# Meeting an Acidic Helix and a Glycine-Rich Strand: An Antibody Fv on a Nucleoid-Associated Protein

The target is the nucleoid-associated protein E6G12_08755 from an Actinomycetes bacterium. Its binding site poses two chemical problems side by side. One part is helical and acidic, with small and greasy residues between the charges. The other is a strand and loop rich in glycine, which offers backbone but few side chains to grip. The binder is an antibody Fv whose heavy and light chains must satisfy both.

Structures and changes in binding alike are computed here, not measured, so whether any variant truly binds is unknown. Residues are numbered sequentially along each chain.

Target sequence: MSSFDMERLMQQAAQMQDQVQRMQDEAAQETAQSSVGGGLVKVTANGAGDVVAIEISPDAIDPDDPEALADLVLAGVNEALRSARVAVEAKAQQMLGDMGLGGLGLPGLGE

Starting binder, the first baseline: VH: EVQLVESGGGLVQPGGSLRLSCAASEFTFSDKVLSWVRQAPGKGLEWVSVIGGYDSTDYADSVKGRFTISRDSSKNTLYLQMNSLRAEDTAVYYCARLDIRELALYWGQGTLVTVSS VL: DIQMTQPPSPLFASVGDRVTITCRASQSVIYFLAWYQQKPGKAPKLLIYKASNLQSGVPSRFSGSGSETEFTLTISSLQPDDFATYYCQQNLLVPLTFGQGTKVEIK

Computed backbone of the complex, before any changes:
Amino acid sequence: MSSFDMERLMQQAAQMQDQVQRMQDEAAQETAQSSVGGGLVKVTANGAGDVVAIEISPDAIDPDDPEALADLVLAGVNEALRSARVAVEAKAQQMLGDMGLGGLGLPGLGE
Amino acid sequence: EVQLVESGGGLVQPGGSLRLSCAASEFTFSDKVLSWVRQAPGKGLEWVSVIGGYDSTDYADSVKGRFTISRDSSKNTLYLQMNSLRAEDTAVYYCARLDIRELALYWGQGTLVTVSS
Amino acid sequence: DIQMTQPPSPLFASVGDRVTITCRASQSVIYFLAWYQQKPGKAPKLLIYKASNLQSGVPSRFSGSGSETEFTLTISSLQPDDFATYYCQQNLLVPLTFGQGTKVEIK
């Protein structure tokens, strides 16, 4: 293998690594929304693990049972984060497919 | 006790359309969580759609893209627009309100939709 | 989606029997579970809300228990009016899924 062939191979590897990093950054921006209590609470999360919005209908507020609202919000947060992880994994698989790398299943992209 | 009355059911051919209505006599529908649930003859209950706060909507996968839930606050009426109907959509369709304190459904009487040649 | 599983129908029982109907969720619904009774040609009727709270006007022979993923509807002494189909439903997460129903029939 010539030094020219080795240098070309190293450039291709660096370009692939850059594409993977951009894919990871784009996937982290994927959002998912949960709906609890039939729409009384909606939570939006992203692939970076941030809760970015909580929407509470005034109809979800029962002063005689604040624990029920807390339970809805907790469930909404957990489901939105779970769904965002699934969306990140799906986006990563699509992007790997577009690069001809489908089936590698890069685990760090789904977390 | 809340009283919900569905209307608009009937016989329709496959590929046809039908619009169901639901009216309430004892409360306004604005800012309420309202749902459609269906039951095929001899079968169990299947959730169809829900409309919640700020008219946020969700649908069962089996009807997504074909059915549209909406409400008209000025007429105090809930609607289900059903397009591209299939034989599998044959069912009694119930209007229901999700009570905030109980987090459970109060049901209308149902209206029959039959999709058949 | 949260799958709700009830035991196979029918459940045969006699007047006076203690009847239990179970409902299992594929993931926790905390206590956001309702039980409905349905008789032929009628709309479902709410029996139990939030897993264990008896709806007003429902006979005290009905009770609900459980949390998270395992729930039970109990009829302490079956009456002739109780031969019907019973559904559980989770109201935590959309889609608001139902169990397949358990029909209680005369033995």

In the starting model, heavy-chain V33 and V50 lie against target G38, while heavy-chain D58 pairs with target K42. Light-chain L92 and V94 bond through their backbones to the backbones of target G37 and S35. Light-chain K50 forms a salt bridge with target D65. Each variant below is compared with the baseline of the moment.

## Heavy-chain R101→K with light-chain Y31→K

Heavy-chain R101, in CDR-H3, forms salt bridges with target D62 and D64. Light-chain Y31, in CDR-L1, hydrogen-bonds to target D71 and packs against it. Both become lysine.

Scored together, R101→K/Y31→K earns a predicted verdict of neutral, and the baseline stays. K101 keeps only packing on D62, while K31 gains a salt bridge with D65. One charge contact may offset the other, but the pair cannot be separated.

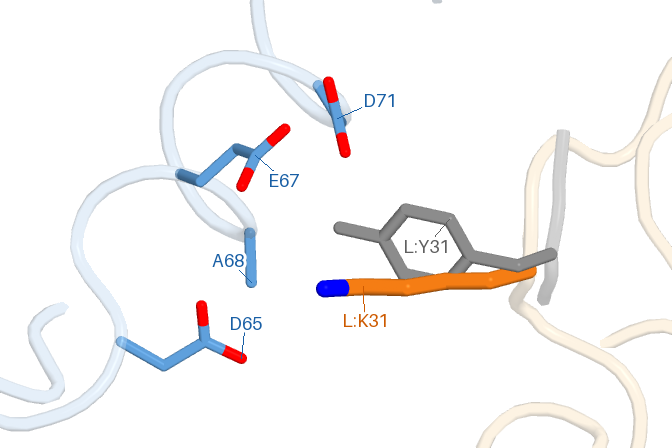
Light-chain Y31→K near target D65, E67, A68 and D71, with the old side chain gray, the new one orange and the target blue. The close-ups each come from a single predicted structure, whose polar contacts are dashed; the description keeps to bonds found in a majority of the models.

## Heavy-chain S30→D

S30, in CDR-H1, has no steady contact with the target. The change adds a negative charge.

Predicted binding to the target, given S30→D, stays level, and the baseline is kept. D30 also finds no steady partner, which is consistent with the small effect.

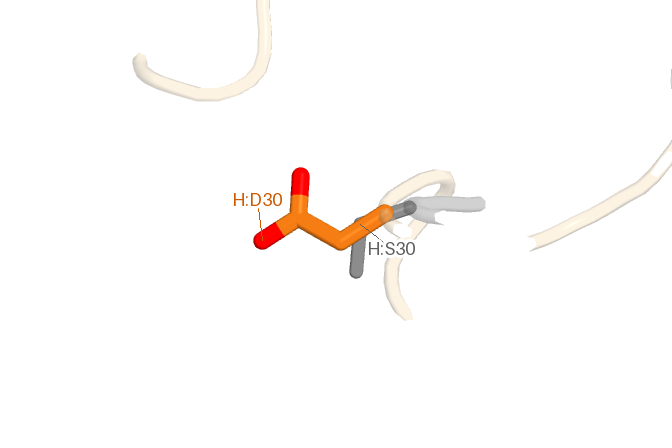
Heavy-chain S30→D, with no target residue close enough to be drawn.

## Light-chain Q55→E

Q55, in CDR-L2, is another residue without a steady target contact, and here too the change introduces an acid.

With Q55→E, the modelled hold on the target is unchanged; the baseline remains. E55 of the light chain touches nothing steadily. Elsewhere, heavy-chain D31 comes near target D59, a pairing of like charges, but the contacts do not tie this to the change.

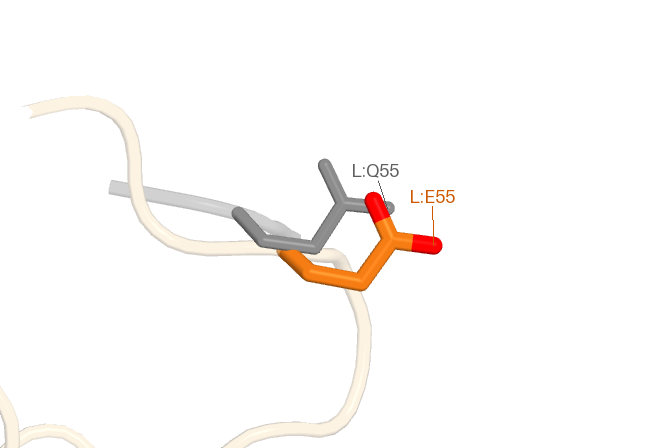
Light-chain Q55→E, with no target residue close enough to be drawn.

## Heavy-chain L103→Y

L103, in CDR-H3, only grazes target L40. Tyrosine replaces it with a larger, aromatic side chain.

Scored by prediction, L103→Y gets the verdict: gain. It is carried forward into the baseline. Y103 now packs against target L72, although light-chain L96 loses its contact with G38. The broad ring probably offers more surface to the leucine.

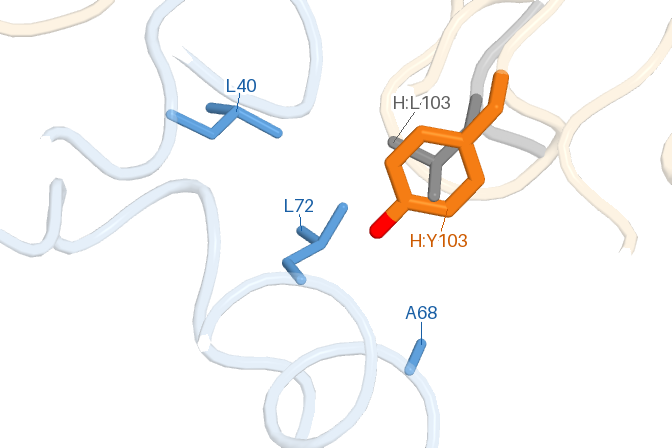
Heavy-chain L103→Y beside target L40, A68 and L72.

## Light-chain Y31→K

The lysine at position 31 is now tried alone, against the baseline containing Y103. Y31 still bonds to and packs on target D71.

Predicted binding, given Y31→K, stays level, so Y31 is retained. K31 has no steady contact this time, while heavy-chain Y103 gains packing on target G37 and L40. Those additions may compensate for the lost tyrosine contacts.

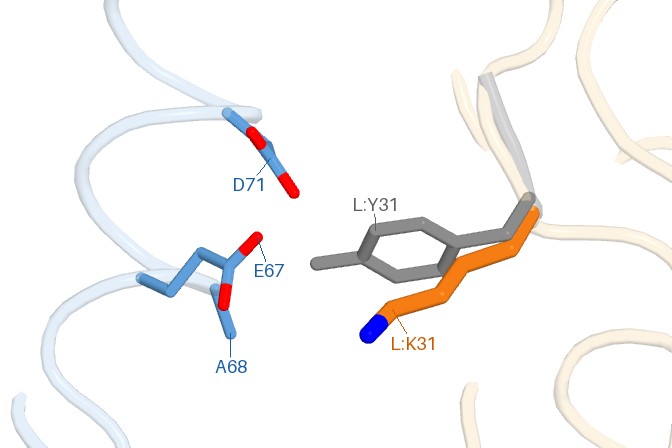
Light-chain Y31→K near target E67, A68 and D71.

## Heavy-chain I100→P with light-chain N91→T

I100, in CDR-H3, packs on target L40 and D59. N91, in CDR-L3, lightly touches G37. This variant changes both.

With I100→P/N91→T, the predicted hold on the target tightens, and both changes join the baseline. P100 keeps the same two neighbors, and T91 makes only light contact with G37 and G38. The larger differences lie elsewhere: heavy-chain K32 forms a salt bridge with target D59, G53 bonds backbone to backbone with G39, and the Y54 side chain bonds to the backbone of I56. Heavy-chain Y54 loses packing on P58, and S56 loses its hydrogen bond to K42. The new polar contacts may explain the gain, but neither change can be credited alone.

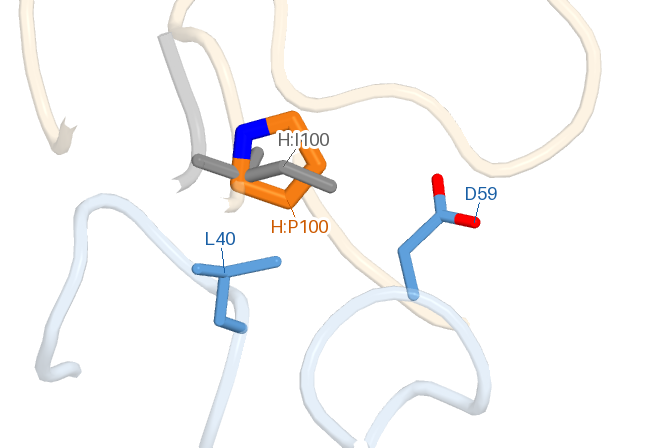
Heavy-chain I100→P beside target L40 and D59.

## Heavy-chain S56→W

S56, in CDR-H2, packs on target K42. Tryptophan is far larger.

Scored by prediction, S56→W gets the verdict: loss. The baseline keeps serine. W56 still packs on K42, but heavy-chain V33 and V50 lose G38, and G53 loses its backbone bond to G39. New contacts from heavy-chain L98 and light-chain T91 do not make up the difference. The indole's bulk probably disturbs the loop's fit.

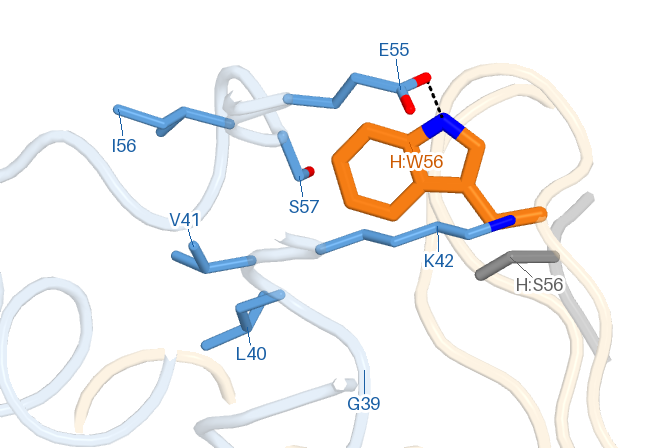
Heavy-chain S56→W near target G39, L40, V41, K42, E55, I56 and S57.

## Light-chain F32→W

F32, in CDR-L1, packs on target D71 and L72. The change enlarges the aromatic side chain.

Predicted binding, given F32→W, drops, and F32 stays in the baseline. W32 keeps L72 but exchanges D71 for A68. Heavy-chain P100 loses L40, heavy-chain Y103 loses A68, and light-chain Y31 loses its packing on D71. The larger ring probably crowds its neighbors.

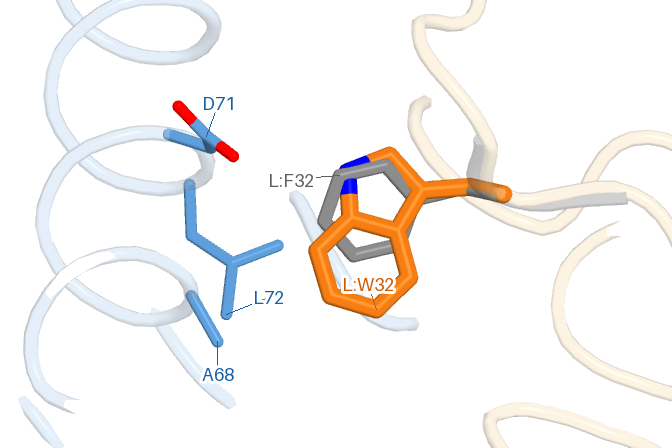
Light-chain F32→W beside target A68, D71 and L72.

## Light-chain L93→M

L93, in CDR-L3, packs on target V36 and E79. Methionine is also hydrophobic, and similar in size.

With L93→M, the computed hold on the target is unchanged, and the baseline remains as it was. M93 packs on the same two residues, as the similar chemistry would suggest.

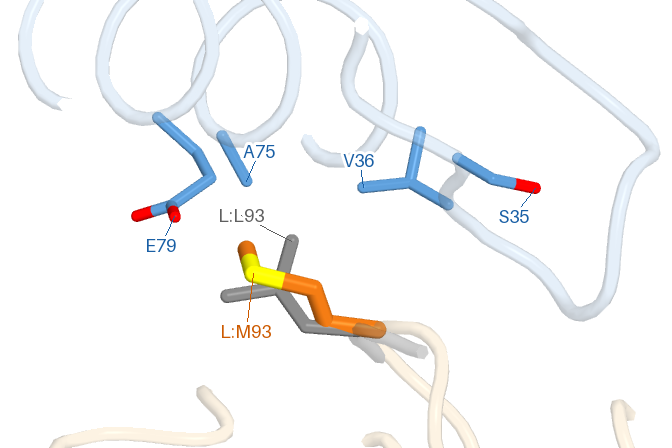
Light-chain L93→M near target S35, V36, A75 and E79.

## Heavy-chain R101→Y

In the current baseline, R101 forms a salt bridge with target D62, packs on it, and bonds to the backbone of D59 and I61. Tyrosine removes the positive charge.

Scored by prediction, R101→Y gets the verdict: loss. Arginine stays. Y101 retains only the packing on D62, and heavy-chain Y54 loses its bond to the I56 backbone. A neutral side chain cannot replace the salt bridge, a likely part of the cost.

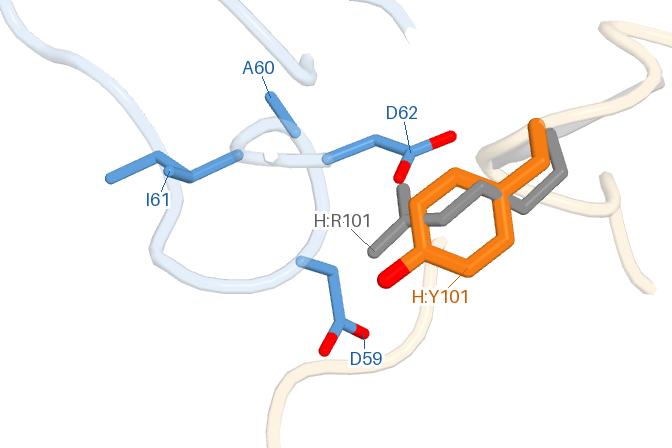
Heavy-chain R101→Y near target D59, A60, I61 and D62.

## Heavy-chain Y54→H

Y54, in CDR-H2, bonds through its side chain to the backbone of target I56. Histidine is smaller.

Predicted binding, given Y54→H, stays level, and the baseline keeps Y54. H54 has no steady contact, and neighboring G53 loses its backbone bond to G39. The contacts do not explain why these losses cost so little.

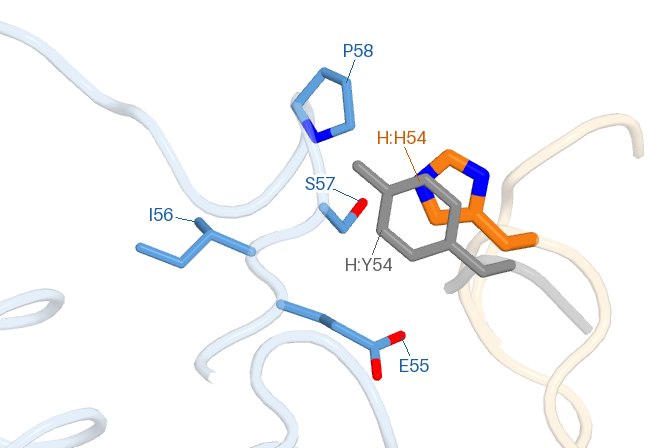
Heavy-chain Y54→H near target E55, I56, S57 and P58.

## Heavy-chain V33→Y

V33, in CDR-H1, packs on target G38 and L40. Tyrosine brings both bulk and a hydroxyl group.

With V33→Y, the predicted hold on the target is unchanged, so valine remains. Y33 packs on G39, L40 and D59 and bonds to S57. Heavy-chain S56 and the backbone of T57 gain bonds to K42, and L98 gains packing on G38. In exchange, K32 loses its salt bridge with D59, V50 loses G38, and G53 loses G39. Gains and losses may roughly cancel.

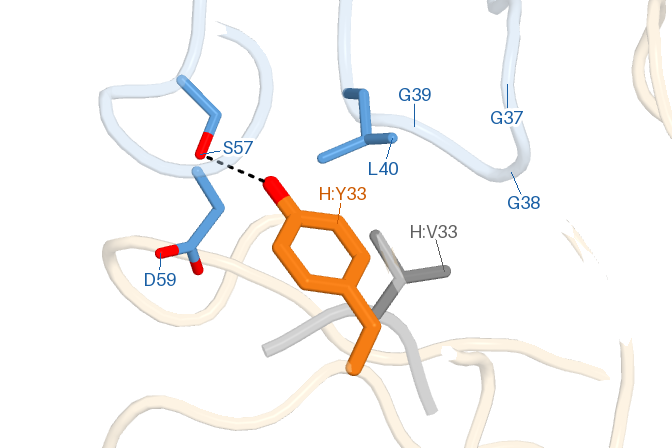
Heavy-chain V33→Y near target G37, G38, G39, L40, S57 and D59.

## Heavy-chain V33→S

The same valine, packed on G38 and L40, now becomes serine, which is small and polar.

Scored by prediction, V33→S gets the verdict: gain. It enters the baseline. The S33 side chain bonds to the backbone of G38 and still packs on L40, while heavy-chain Y103 gains G37. Some contacts disappear: S56 with K42, P100 with L40, and R101 with the I61 backbone. Serine probably suits the glycine loop by adding a polar contact without tyrosine's bulk.

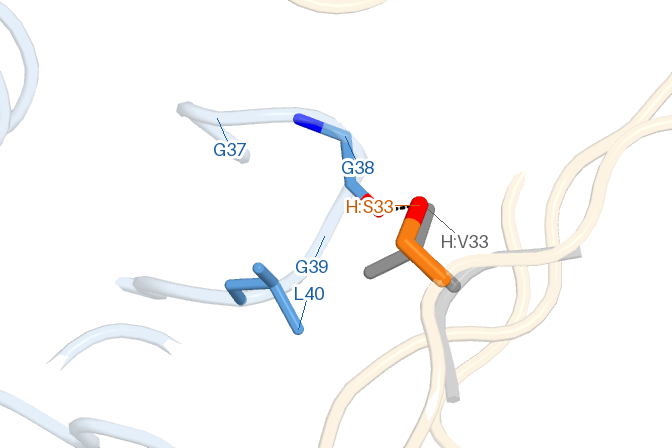
Heavy-chain V33→S beside target G37, G38, G39 and L40.

## Heavy-chain D58→E

D58, in CDR-H2, hydrogen-bonds to target S35 and forms a salt bridge with K42. Glutamate is longer but equally acidic.

Predicted binding, given D58→E, stays level, and D58 is retained. E58 preserves the salt bridge and packs on S35 instead of bonding to it; heavy-chain S56 regains K42. The conserved negative charge probably accounts for the small effect.

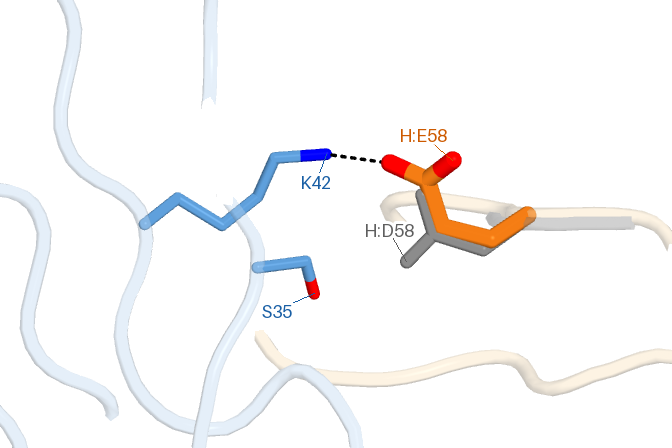
Heavy-chain D58→E beside target S35 and K42.

## Heavy-chain S56→T

S56 now makes only light contact with target G39 and K42. Threonine adds a methyl group.

With S56→T, the modelled hold on the target is unchanged, and serine stays. T56 packs on K42, an addition apparently too small to matter.

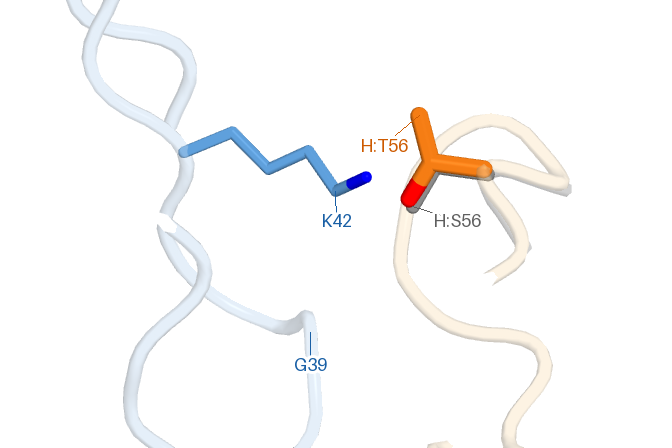
Heavy-chain S56→T near target G39 and K42.

## Heavy-chain G52→Y

G52, in CDR-H2, lightly touches target G38 and G39. The change puts a large aromatic side chain there.

Scored by prediction, G52→Y gets the verdict: loss. Glycine remains. Y52 bonds to S35 and packs on G39, and heavy-chain Y103 gains L40. However, S33 loses L40, G53 loses its backbone bond to G39, and Y54 loses the I56 backbone. The added bulk probably displaces these neighbors.

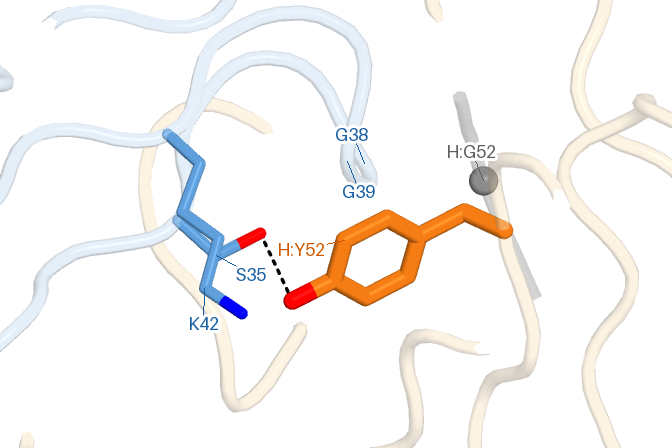
Heavy-chain G52→Y near target S35, G38, G39 and K42.

## Heavy-chain S56→E with heavy-chain P100→L

S56 grazes G39 and K42, while P100 packs on target D59. One becomes acidic, the other a larger hydrophobic residue.

Predicted binding, given S56→E/P100→L, drops, and neither change is kept. E56 forms a salt bridge with K42 but sits near target E55, a like charge. Heavy-chain D58 loses both K42 and S35. L100 packs on D59 and A60, and S33 gains G38. Competition for K42 may contribute, but the two changes are not isolated.

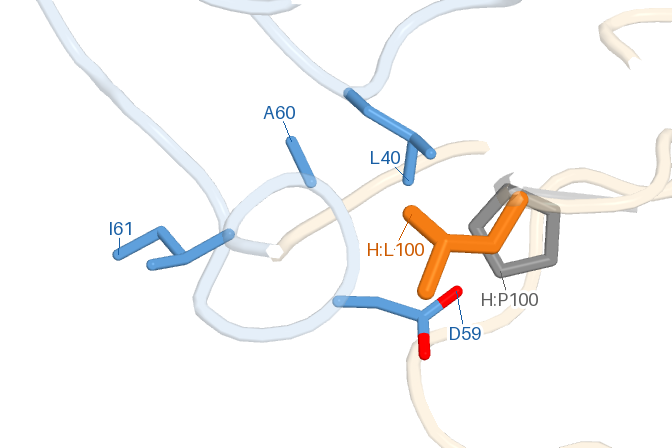
Heavy-chain P100→L near target L40, D59, A60 and I61.

## Heavy-chain P100→A

P100 packs on target D59. Alanine is a smaller nonpolar replacement.

With P100→A, the predicted hold on the target is unchanged, and proline stays. A100 still packs on D59, while heavy-chain D31 gains P58 and S56 gains K42. Keeping the D59 contact may be enough here.

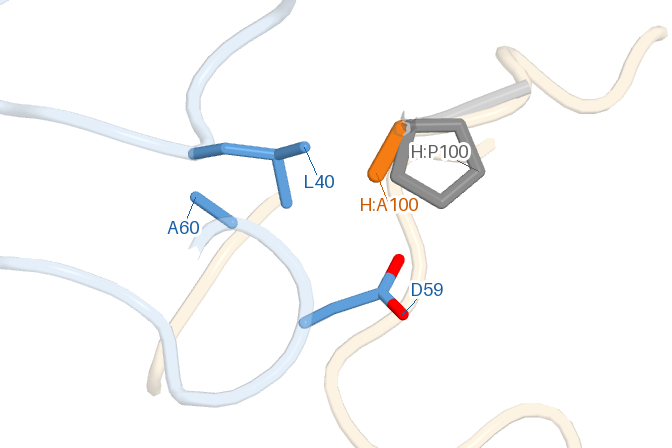
Heavy-chain P100→A beside target L40, D59 and A60.

## The resulting binder

The overall best is the V33→S variant, which also carries heavy-chain L103→Y and I100→P and light-chain N91→T. It is predicted to bind far better than the starting design, and its modelled interface is confident.

Final binder: VH: EVQLVESGGGLVQPGGSLRLSCAASEFTFSDKSLSWVRQAPGKGLEWVSVIGGYDSTDYADSVKGRFTISRDSSKNTLYLQMNSLRAEDTAVYYCARLDPREYALYWGQGTLVTVSS VL: DIQMTQPPSPLFASVGDRVTITCRASQSVIYFLAWYQQKPGKAPKLLIYKASNLQSGVPSRFSGSGSETEFTLTISSLQPDDFATYYCQQTLLVPLTFGQGTKVEIK

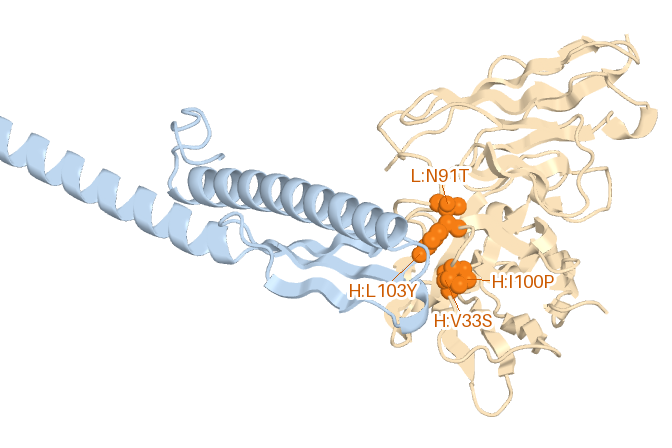
The whole final complex, with the target pale blue, the binder pale orange and the side chains that differ from the start shown as orange spheres.

## What this target wants from a binder

The predictions favor positive charge facing the acidic helix. Heavy-chain R101 serves D62, and replacing it with neutral tyrosine is costly; lysine there was tested only alongside another change. Heavy-chain K32 and light-chain K50 pair with D59 and D65 in the final model. On the other side, heavy-chain position 58 favors an acid for K42, with aspartate and glutamate about equal.

Against the glycine-rich strand, small side chains and backbone contacts look best. Serine at heavy-chain 33 is favored over valine, while tyrosine there brings no gain over valine. Glycine at 52 and a small residue at 56 are preferred to large aromatics. Light-chain L92 and V94 supply backbone bonds to G37 and S35, though neither was varied.

Aromatic surface helps where it has room: tyrosine at heavy-chain 103 meets L72, and phenylalanine at light-chain 32 is preferred to tryptophan. Light-chain 93 accepts leucine or methionine. Proline and alanine are about equal at heavy-chain 100, and the separate merits of I100→P and N91→T remain unresolved.

The features to avoid are bulk beside the glycines and loss of the positive charge at D62. An acid at heavy-chain 56 is also doubtful, though it was tested only with P100→L.